Mutational analysis of a minibinder designed against a HigA family antidote protein

The target is a bacterial addiction module antidote protein of the HigA family, the antitoxin half of a toxin–antitoxin pair. The site comprises its long, mostly loop-like N-terminal arm and an adjoining helical surface of hydrophobic, polar and charged residues.

Target sequence: MTIQRQHLDQIDFSDVAEGADLMPPVTPGEILRTDFMEPLGLSANALAKALHVPPNRITAILNGTRSITADTALRLARYFKTTPQSWLNLQKNYELEVAKRTVGRAIETEVEPYAA

Starting binder, a helical miniprotein of 84 residues: SNYISREQALRLLRELVSRGLVAPHPSYLGYLRQAYGPEGVRNFFAFLIDVAEETGRELTEERLERIKAVMKKMLPEFRKEEEQ

Predicted structure:
């Protein structure tokens, strides 16, 4: 039976991910550096030139101080032969995890679910 | 938090490929490195569904359970390695 995307919320993954809070969240920049650039021997300057963006955009992403935007995601996807959605999802996954760790409990306390 | 390194995520990915549970895809490694708790694991499976047409691999209940079994076996081993 094929699993649909909306049905994933009904599946419990806590048995797989037990003990996951020991390390800081991995930025999309770290993934770009270690999983794409380093294996190919690409410097930040070489990548910036290939993407036609200022070098400081690339270095800020690699250092975790700048997010991957839609424009950057489109350029990365074309260059590395991935999809823009993959880069945007990595960014959103990171942002959500950081928010959960910093403000998640406060939000759960302050915001009540909509009552129909 | 992401509790596995790039090298550990690559070992997991290679195991999944060797068992025929996933086809290689350039983005799987990043998703596996972001597998923080249950939500991160869910995001990896959601991505498998999103690329099913591209890879020719639909996510069935059987394949999901087999991938979970591999993760359940390997992820605790990775945590022990990080504590050393």
């Amino acid at each position: 039976m094929t699993i649909q995307r909306q049905h994933l919320d009904q599946i419990d993954f806590s048995d797989v991910a037990e003990g996951a809070d020991l390390m800081p969240p991995v930025t999309p920049g770290e993934i770009l550096r270690t999983d794409f650039m380093e294996p190919l021997g690409l410097s930040a300057n070489a990548l910036a030139k290939a993407l036609h963006v200022p070098p400081n955009r690339i270095t800020a992403i690699l250092n975790g101080t700048r997010s991957i935007t839609a424009d950057t995601a489109l350029r990365l996807a074309r260059y590395f032969k991935t999809t823009p959605q993959s880069w945007l999802n990595l960014q959103k996954n990171y942002e959500l995890e950081v928010a959960k760790r910093t403000v998640g409990r406060a939000i759960e306390t302050e915001v009540e679910p909509y009552a129909a | 938090s992401n509790y596995i390194s790039r090298e550990q995520a690559l070992r997991l990915l290679r195991e999944l490929v060797s068992r025929g549970l996933v086809a290689p895809h350039p983005s799987y490694l990043g998703y596996l490195r972001q597998a923080y708790g249950p939500e991160g694991v869910r995001n990896f499976f959601a991505f498998l569904i999103d690329v099913a047409e591209e890879t020719g691999r639909e996510l069935t209940e059987e394949r999901l359970e087999r991938i979970k079994a591999v993760m359940k076996k390997m992820l605790p081993e990775f945590r022990k390695e990080e504590e050393q």

All structures and binding effects described here are computed rather than measured. Each design is made from, and compared with, the best design so far, termed the incumbent.

Design 1 carries I4M+Q34K+F45L+E83M. Binder Gln34 hydrogen-bonds to target Asn93 and the backbone of Val26 and Leu90, and binder Phe45 rests on target Leu8 and Phe13. Binder Ile4 grazes target Met23, while binder Glu83 has no stable partner. Here the mutations lower predicted binding. No reliable pose emerges, possibly because the changes at 34 and 45 disturb both parts of the site.

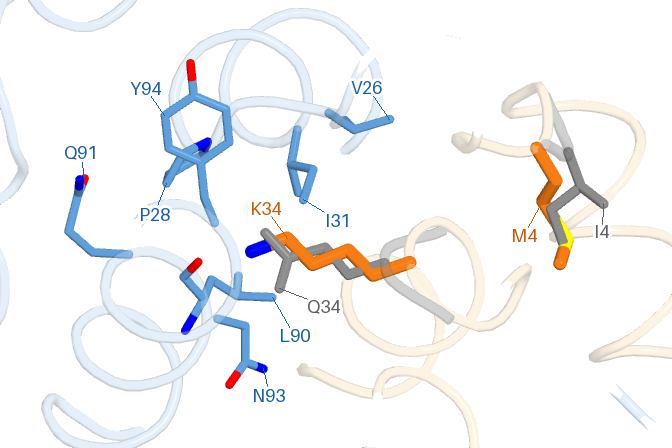
Q34K and I4M overlaid on the earlier pose near target Val26, Leu90 and Asn93, with old side chains gray, new ones orange and target residues blue. Each close-up shows one of several predicted models, with close polar atoms joined by dashes; the text counts only contacts that most of the models share.

Design 2 introduces I4F+Q34F+E58D+K72R. Besides Ile4 and Gln34, the binder gives up Glu58, hydrogen-bonded to target Thr2, and Lys72, which skims target Asp15 and Val16. Relative to the incumbent, this is predicted to be a poorer binder. Its placement is uncertain, but phenylalanine cannot reproduce glutamine's side-chain hydrogen bonds, which may contribute.

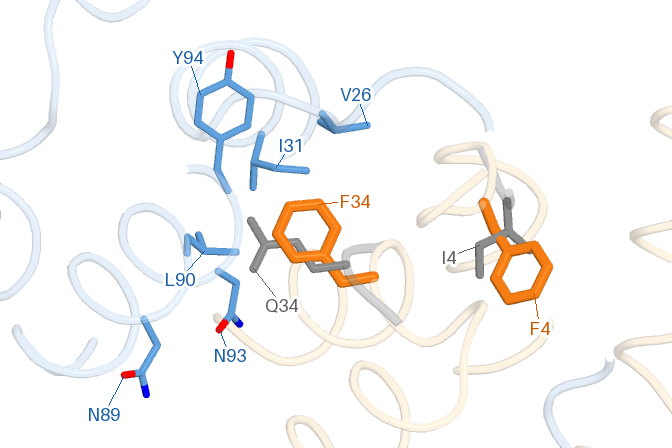
Q34F and I4F, with target Val26, Ile31, Leu90 and Asn93.

In design 3, S27A+G37S replaces binder Ser27, hydrogen-bonded to target Ser86, and binder Gly37, which lies near target Ala17 and Ala20. Predicted binding after these mutations is weaker. The complex is too poorly defined for contacts to explain why.

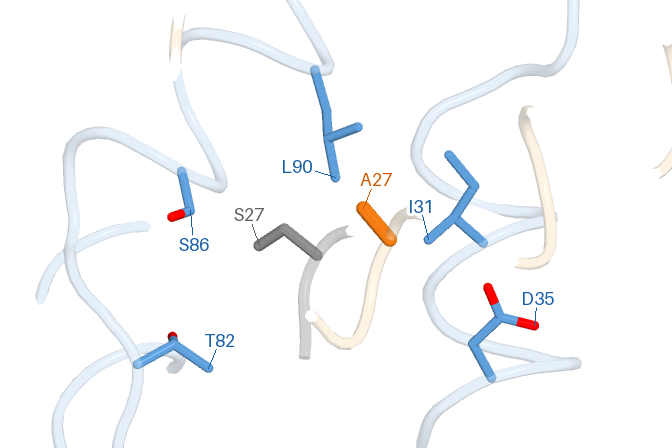
S27A near target Ile31, Asp35, Ser86 and Leu90.

Design 4 pairs G30S+L59T. Binder Gly30 lightly contacts target Ile31, Asp35 and Leu90, and binder Leu59 bonds backbone to backbone with target Ile3. The pair reduces computed binding and leaves no dependable pose. Threonine might unsettle the loop that meets the target's arm, although neither mutation is tested alone.

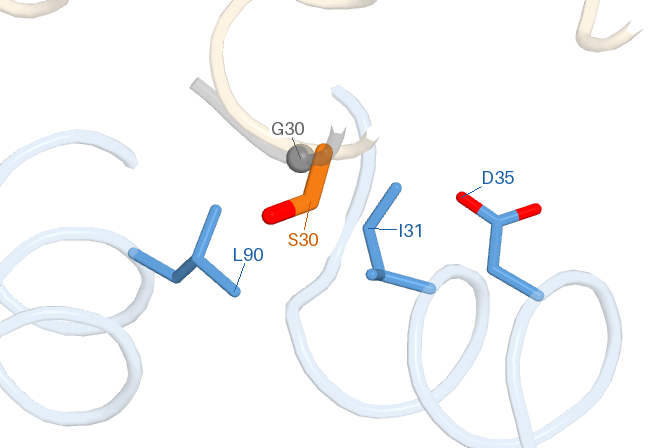
G30S beside target Ile31, Asp35 and Leu90.

Design 5 combines V41A+F47V+E58R+K72S. Binder Val41 sits against target Phe13 and Val16, and binder Phe47 against target Ser86, while the binder's Glu58 and Lys72 border the arm. The result is expected to bind less well than the incumbent. It cannot be placed with confidence; shrinking two hydrophobic side chains plausibly loosens the packing.

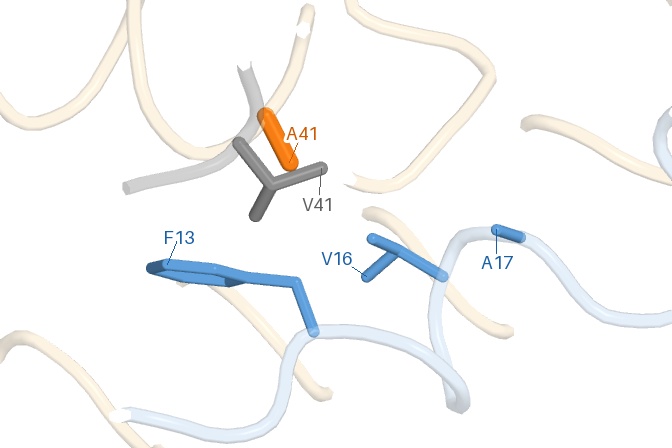
V41A with target Phe13, Val16 and Ala17.

Design 6 carries Y3F+R6Y+L29M+E58M. The binder's Tyr3 hydrogen-bonds to the backbone of target Val16, its Arg6 and Leu29 meet target Asp35, and its Glu58 engages target Thr2. Modelled binding is weaker afterwards. New contacts cannot be assigned, but losing the arginine's salt bridge to that aspartate is one possible cost.

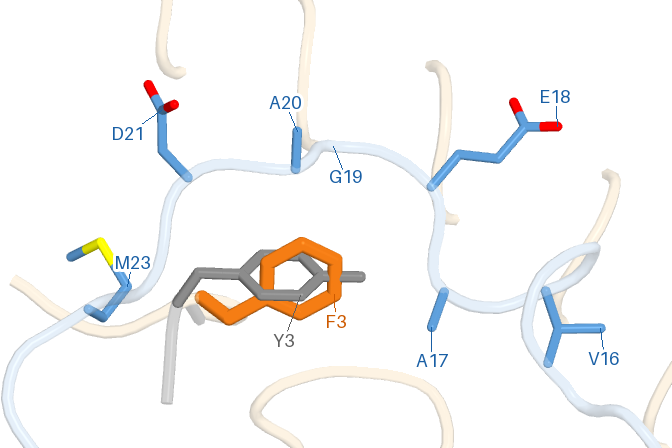
Y3F alongside target Val16 to Asp21 and Met23.

Design 7 introduces S1K+G37W+V41G+L75F. All four binder positions face the arm: Ser1 and Gly37 brush the region around target Ala20, while binder Val41 and Leu75 share target Val16. Here the mutations decrease predicted binding, and the pose is unresolved. Tryptophan may crowd the loop, or glycine may destabilize the binder's third helix.

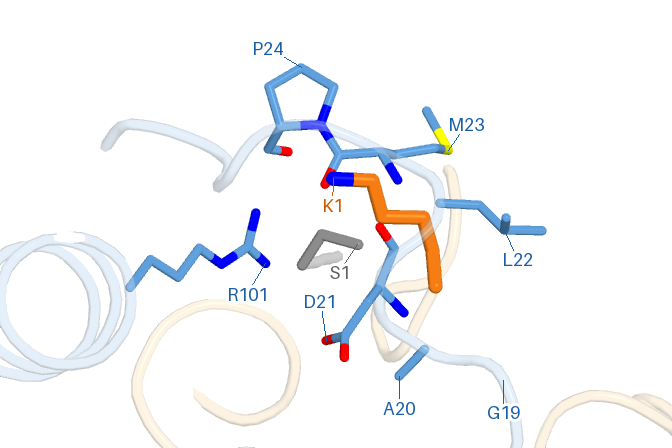
S1K overlaid on the earlier pose, near target Ala20, Asp21 and Met23.

Design 8 tests Y31L+P38Q+N43H. Binder Tyr31 and Asn43 hydrogen-bond to target Asn89 and Asn93, respectively, and binder Pro38 lies on target Phe13, Ser14 and Ala17. Against the incumbent, the set yields a poorer predicted binder. Without a trustworthy pose, the loss cannot be traced to any one mutation.

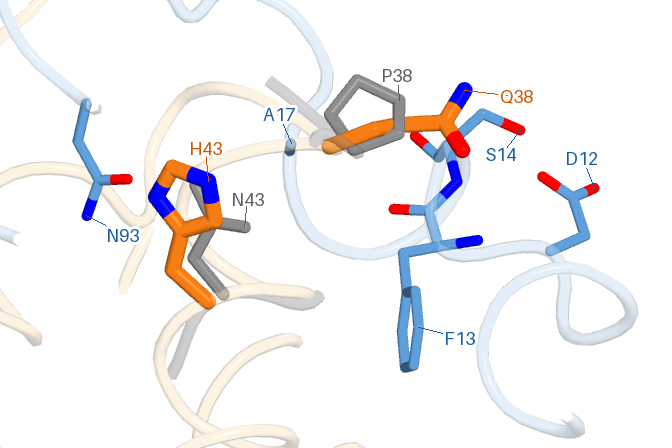
P38Q and N43H overlaid on the earlier pose, with target Phe13, Ser14 and Asn93.

In design 9, S1M+R33L+P38E alters binder Ser1 and Pro38 along the arm, and binder Arg33, which forms salt bridges with target Glu30 and Asp35. Computed binding is weaker, with no well-defined complex. Removing positive charge while adding negative charge may suit these acidic stretches of the target poorly.

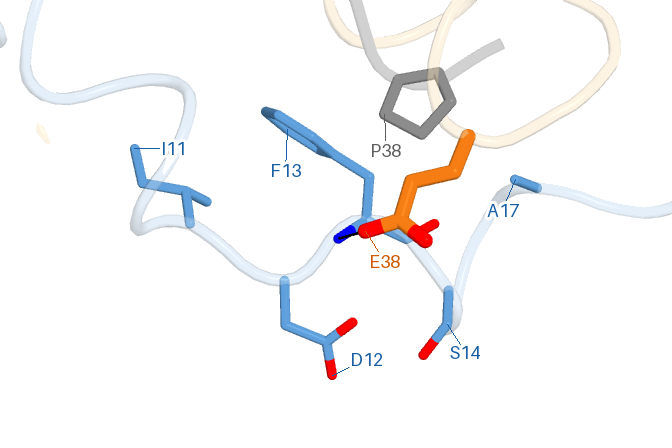
P38E near target Asp12, Phe13, Ser14 and Ala17.

Design 10 pairs R33I+D50Y, again replacing binder Arg33, together with binder Asp50, the salt-bridge partner of target Arg5. The mutations lower expected binding. The resulting geometry is uncertain, but neither new side chain can form an ion pair, which may account for the decline.

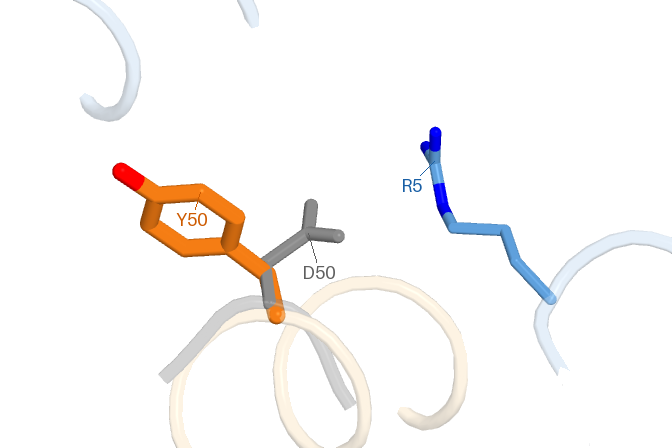
D50Y overlaid on the earlier pose beside target Arg5.

Design 11 carries Y31V+R42I. Binder Tyr31 contacts target Asn89 and Leu90, and binder Arg42 hydrogen-bonds to the backbone of target Leu8 and Ile11. This design is predicted to bind more poorly than the incumbent. No pose is reliable; both new residues are β-branched and might fit their helices badly.

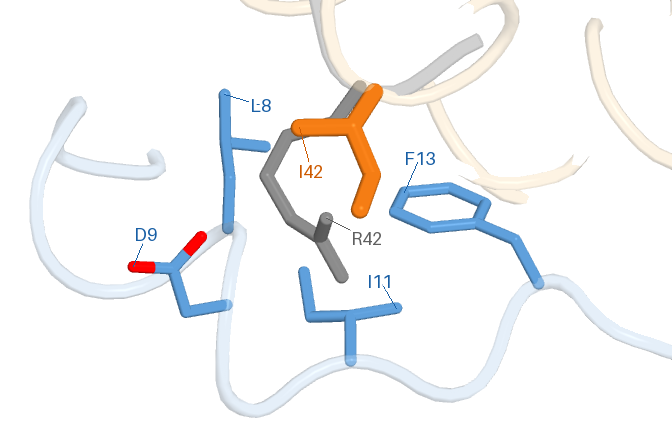
R42I with target Leu8, Asp9, Ile11 and Phe13.

Design 12 combines N2G+E39D+R42A+E61D. Alongside binder Arg42, it changes Asn2 and Glu39, marginal neighbours of target Met23 and Lys100, respectively, and binder Glu61, which contacts target Met1 and Ile3. Predicted binding is about the same, so the starting design remains the incumbent. Binder Ala42 loses the arginine's hydrogen bonds but still touches target Phe13, and binder Asp39 gains a salt bridge with target Lys100. Either the arginine is dispensable here or gains elsewhere offset its loss.

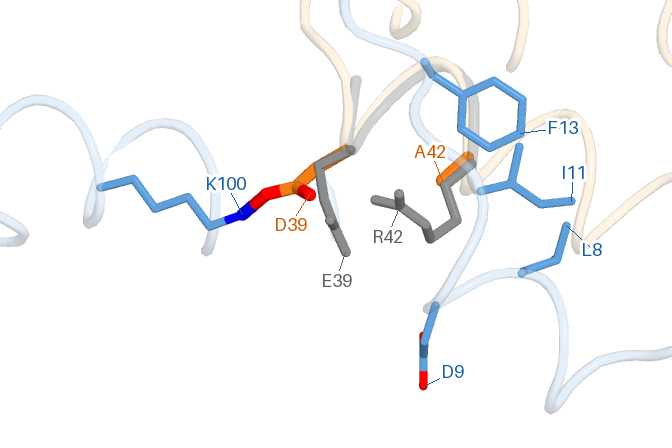
R42A and E39D with target Leu8, Phe13 and Lys100.

Design 13 introduces S27A+L29V+N43H+F47Y. Binder Ser27 and Phe47 contact target Ser86, binder Leu29 meets target Asp35, and binder Asn43 bonds to target Asn93. Here the mutations raise predicted binding, and all four are carried forward. The pose shifts: binder His43 hydrogen-bonds to target Glu97, binder Tyr47 lies against target Leu90, and binder Ala27 and Val29 make only glancing contact. Because S27A and N43H also occur in unfavorable designs 3 and 8, their effects appear to depend on, or be outweighed by, the accompanying mutations.

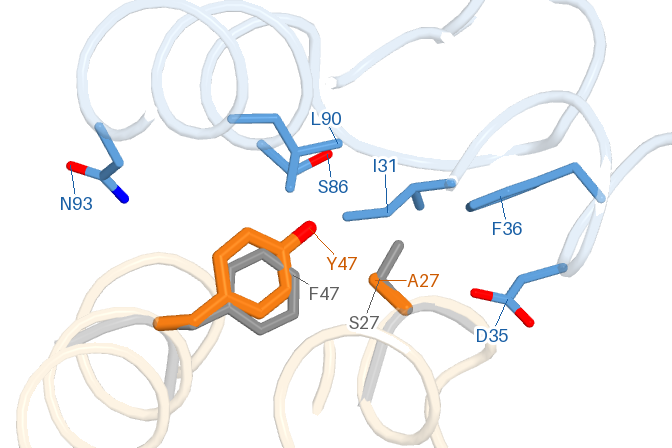
F47Y and S27A near target Ile31, Asp35, Ser86 and Leu90, with the earlier binder overlaid on this design's pose.

Design 14 tests G30S+Y31L+P38Q. In the incumbent, Gly30 grazes target Val26 and Asp35, binder Tyr31 covers target Ile31 and Leu90, and binder Pro38 rests on target Phe13, Ser14 and Ala17. The mutations make a far better predicted binder, which becomes the incumbent. Binder Ser30 hydrogen-bonds to target Thr34 and Asp35, binder Leu31 preserves the hydrophobic packing, and binder Gln38 adds hydrogen bonds to the backbone of target Phe13 and Ser14. New polar anchors on both parts of the site probably help. These same mutations appear in designs 4 and 8, suggesting that the shifted pose or the choice of partner mutations matters.

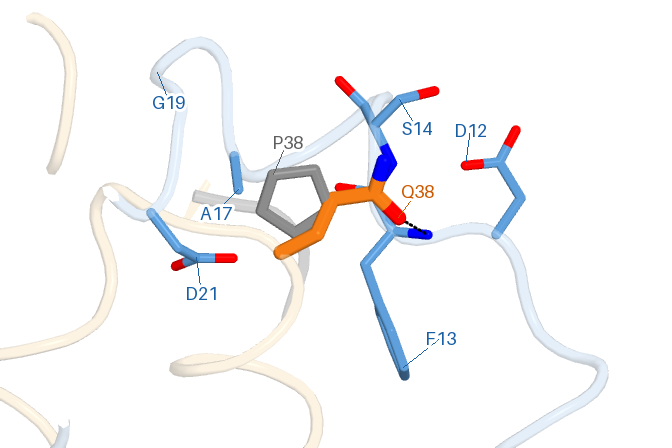
P38Q with target Phe13, Ser14, Ala17 and Asp21.

In design 15, S30A+R33Y replaces binder Ser30, bonded to target Thr34 and Asp35, and binder Arg33, which now lacks a persistent target contact. Computed binding is much weaker, and the binder cannot be positioned reliably. Loss of the serine hydroxyl is a plausible cause, although the bulky tyrosine could also interfere.

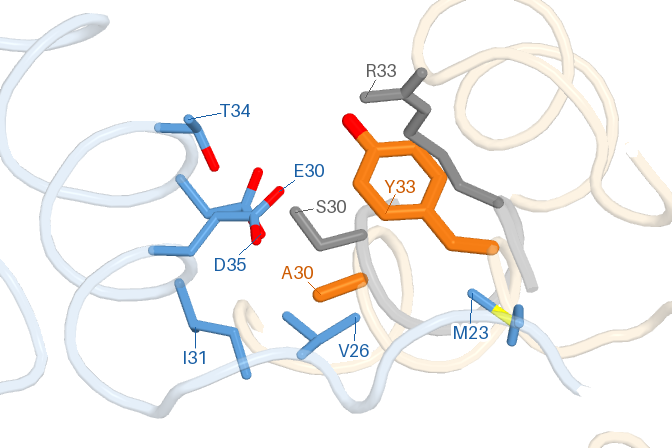
S30A and R33Y near target Glu30, Thr34 and Asp35.

Design 16 carries R42Q+Y47R+V51N. Binder Arg42 engages the arm around target Leu8, binder Tyr47 and Val51 both meet target Ser86, and the tyrosine also covers target Leu90. These mutations sharply lower predicted binding. No credible pose remains, perhaps because charged and polar groups substitute poorly for the ring and the valine.

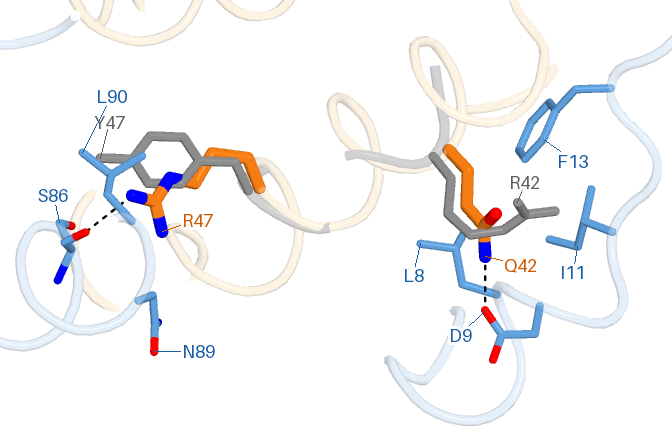
R42Q and Y47R with target Leu8, Phe13, Ser86 and Leu90.

Design 17 pairs R6Q+Y47M. Binder Arg6 hydrogen-bonds to target Thr34 and pairs with target Asp35, while binder Tyr47 spans target Ser86 and Leu90. Relative to the incumbent, this is a far poorer binder by prediction. Binder Gln6 has no lasting contact, binder Met47 retains only target Leu90, and binder Val51 loses target Ser86. Both the missing charge and the reduced packing may contribute.

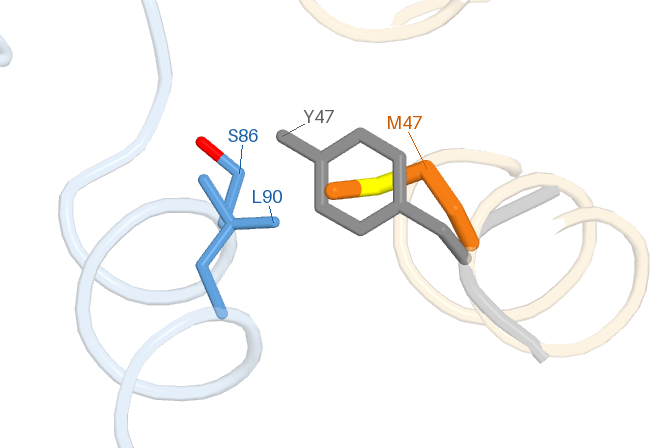
Y47M beside target Ser86 and Leu90.

Design 18 combines S30N+E39S+Y47S+E58M. The binder's Ser30, Tyr47 and Glu58 contact target Asp35, Leu90 and Thr2, respectively, and its Glu39 sits near the like charges of target Asp21 and Glu97. Modelled binding afterwards is far weaker. Binder Asn30 still bonds to target Thr34 and Asp35, and binder Ser39 bonds to target Asp21, Glu97 and Arg101. However, binder Ser47 disengages and binder Arg6 loses target Thr34, suggesting that the added hydrogen bonds cannot make up for these losses.

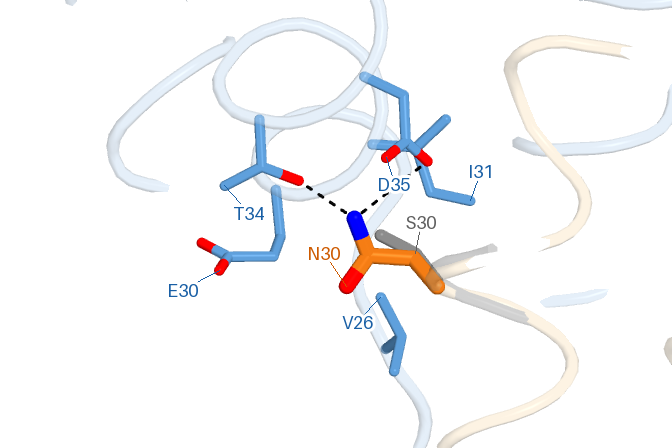
S30N with target Val26, Thr34 and Asp35.

Design 19 introduces V51Q+L64F. Binder Val51 rests on target Ser86, and binder Leu64 on target Ile3. Here the pair greatly raises predicted binding and is retained. Binder Gln51 hydrogen-bonds to target Ser86 and Asn89, binder Phe64 reaches across target Ile3, Ile11 and Phe13, and binder Asp50 gains a salt bridge with target Lys92. The amide seems to match its polar surroundings and the ring to fill the arm's hydrophobic face, though their contributions are not separated.

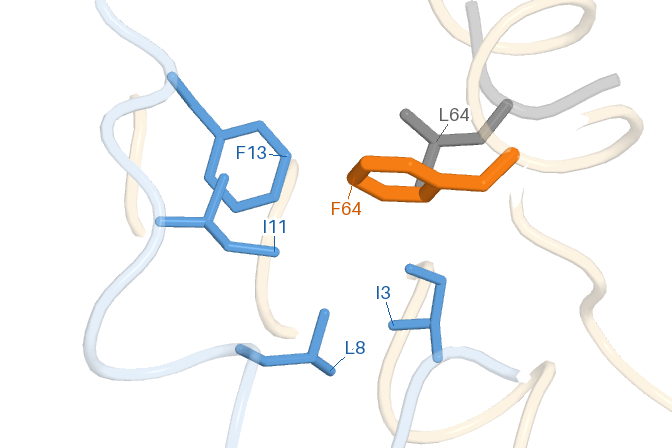
L64F with target Ile3, Leu8, Ile11 and Phe13.

Design 19 is the best overall and is predicted to bind far better than the start. It accumulates S27A+L29V+G30S+Y31L+P38Q+N43H+F47Y+V51Q+L64F.

Final sequence: SNYISREQALRLLRELVSRGLVAPHPAYVSLLRQAYGQEGVRHFFAYLIDQAEETGRELTEERFERIKAVMKKMLPEFRKEEEQ

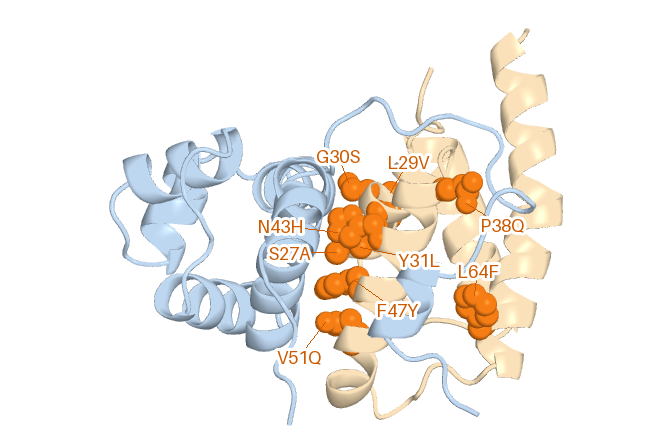
The final complex, with the target pale blue, the binder pale orange and side chains that differ from the start as orange spheres.

Taken together, the predictions favor a binder that holds both the arm and the helical surface. Along the arm, target Ile3, Leu8, Ile11, Phe13 and Val16 are best met by hydrophobic side chains, supplied by binder Val41, Phe45, Ile49, Phe64, Met71 and Leu75. The arm's exposed backbone takes hydrogen bonds from binder Gln38 and Arg42, although the arginine is replaceable in one context, and from the binder's main chain at 59 and 61.

On the helical surface, the favored binder offers a small hydroxyl at 30 and a positive charge at 6 to target Thr34 and Asp35. It places leucine at 31 against target Ile31, tyrosine at 47 over target Leu90, an amide at 51 toward target Ser86 and Asn89, and an acid at 50 between target Arg5 and Lys92. Changes to avoid, judging by the weaker predictions, include replacing binder Gln34, Arg6, Ser30 or Asp50, shrinking binder Val41, and removing the aromatic ring at 47. Every design changes several residues, so these preferences are inferred from combinations, and a mutation from an unfavorable set can still belong to a favorable one.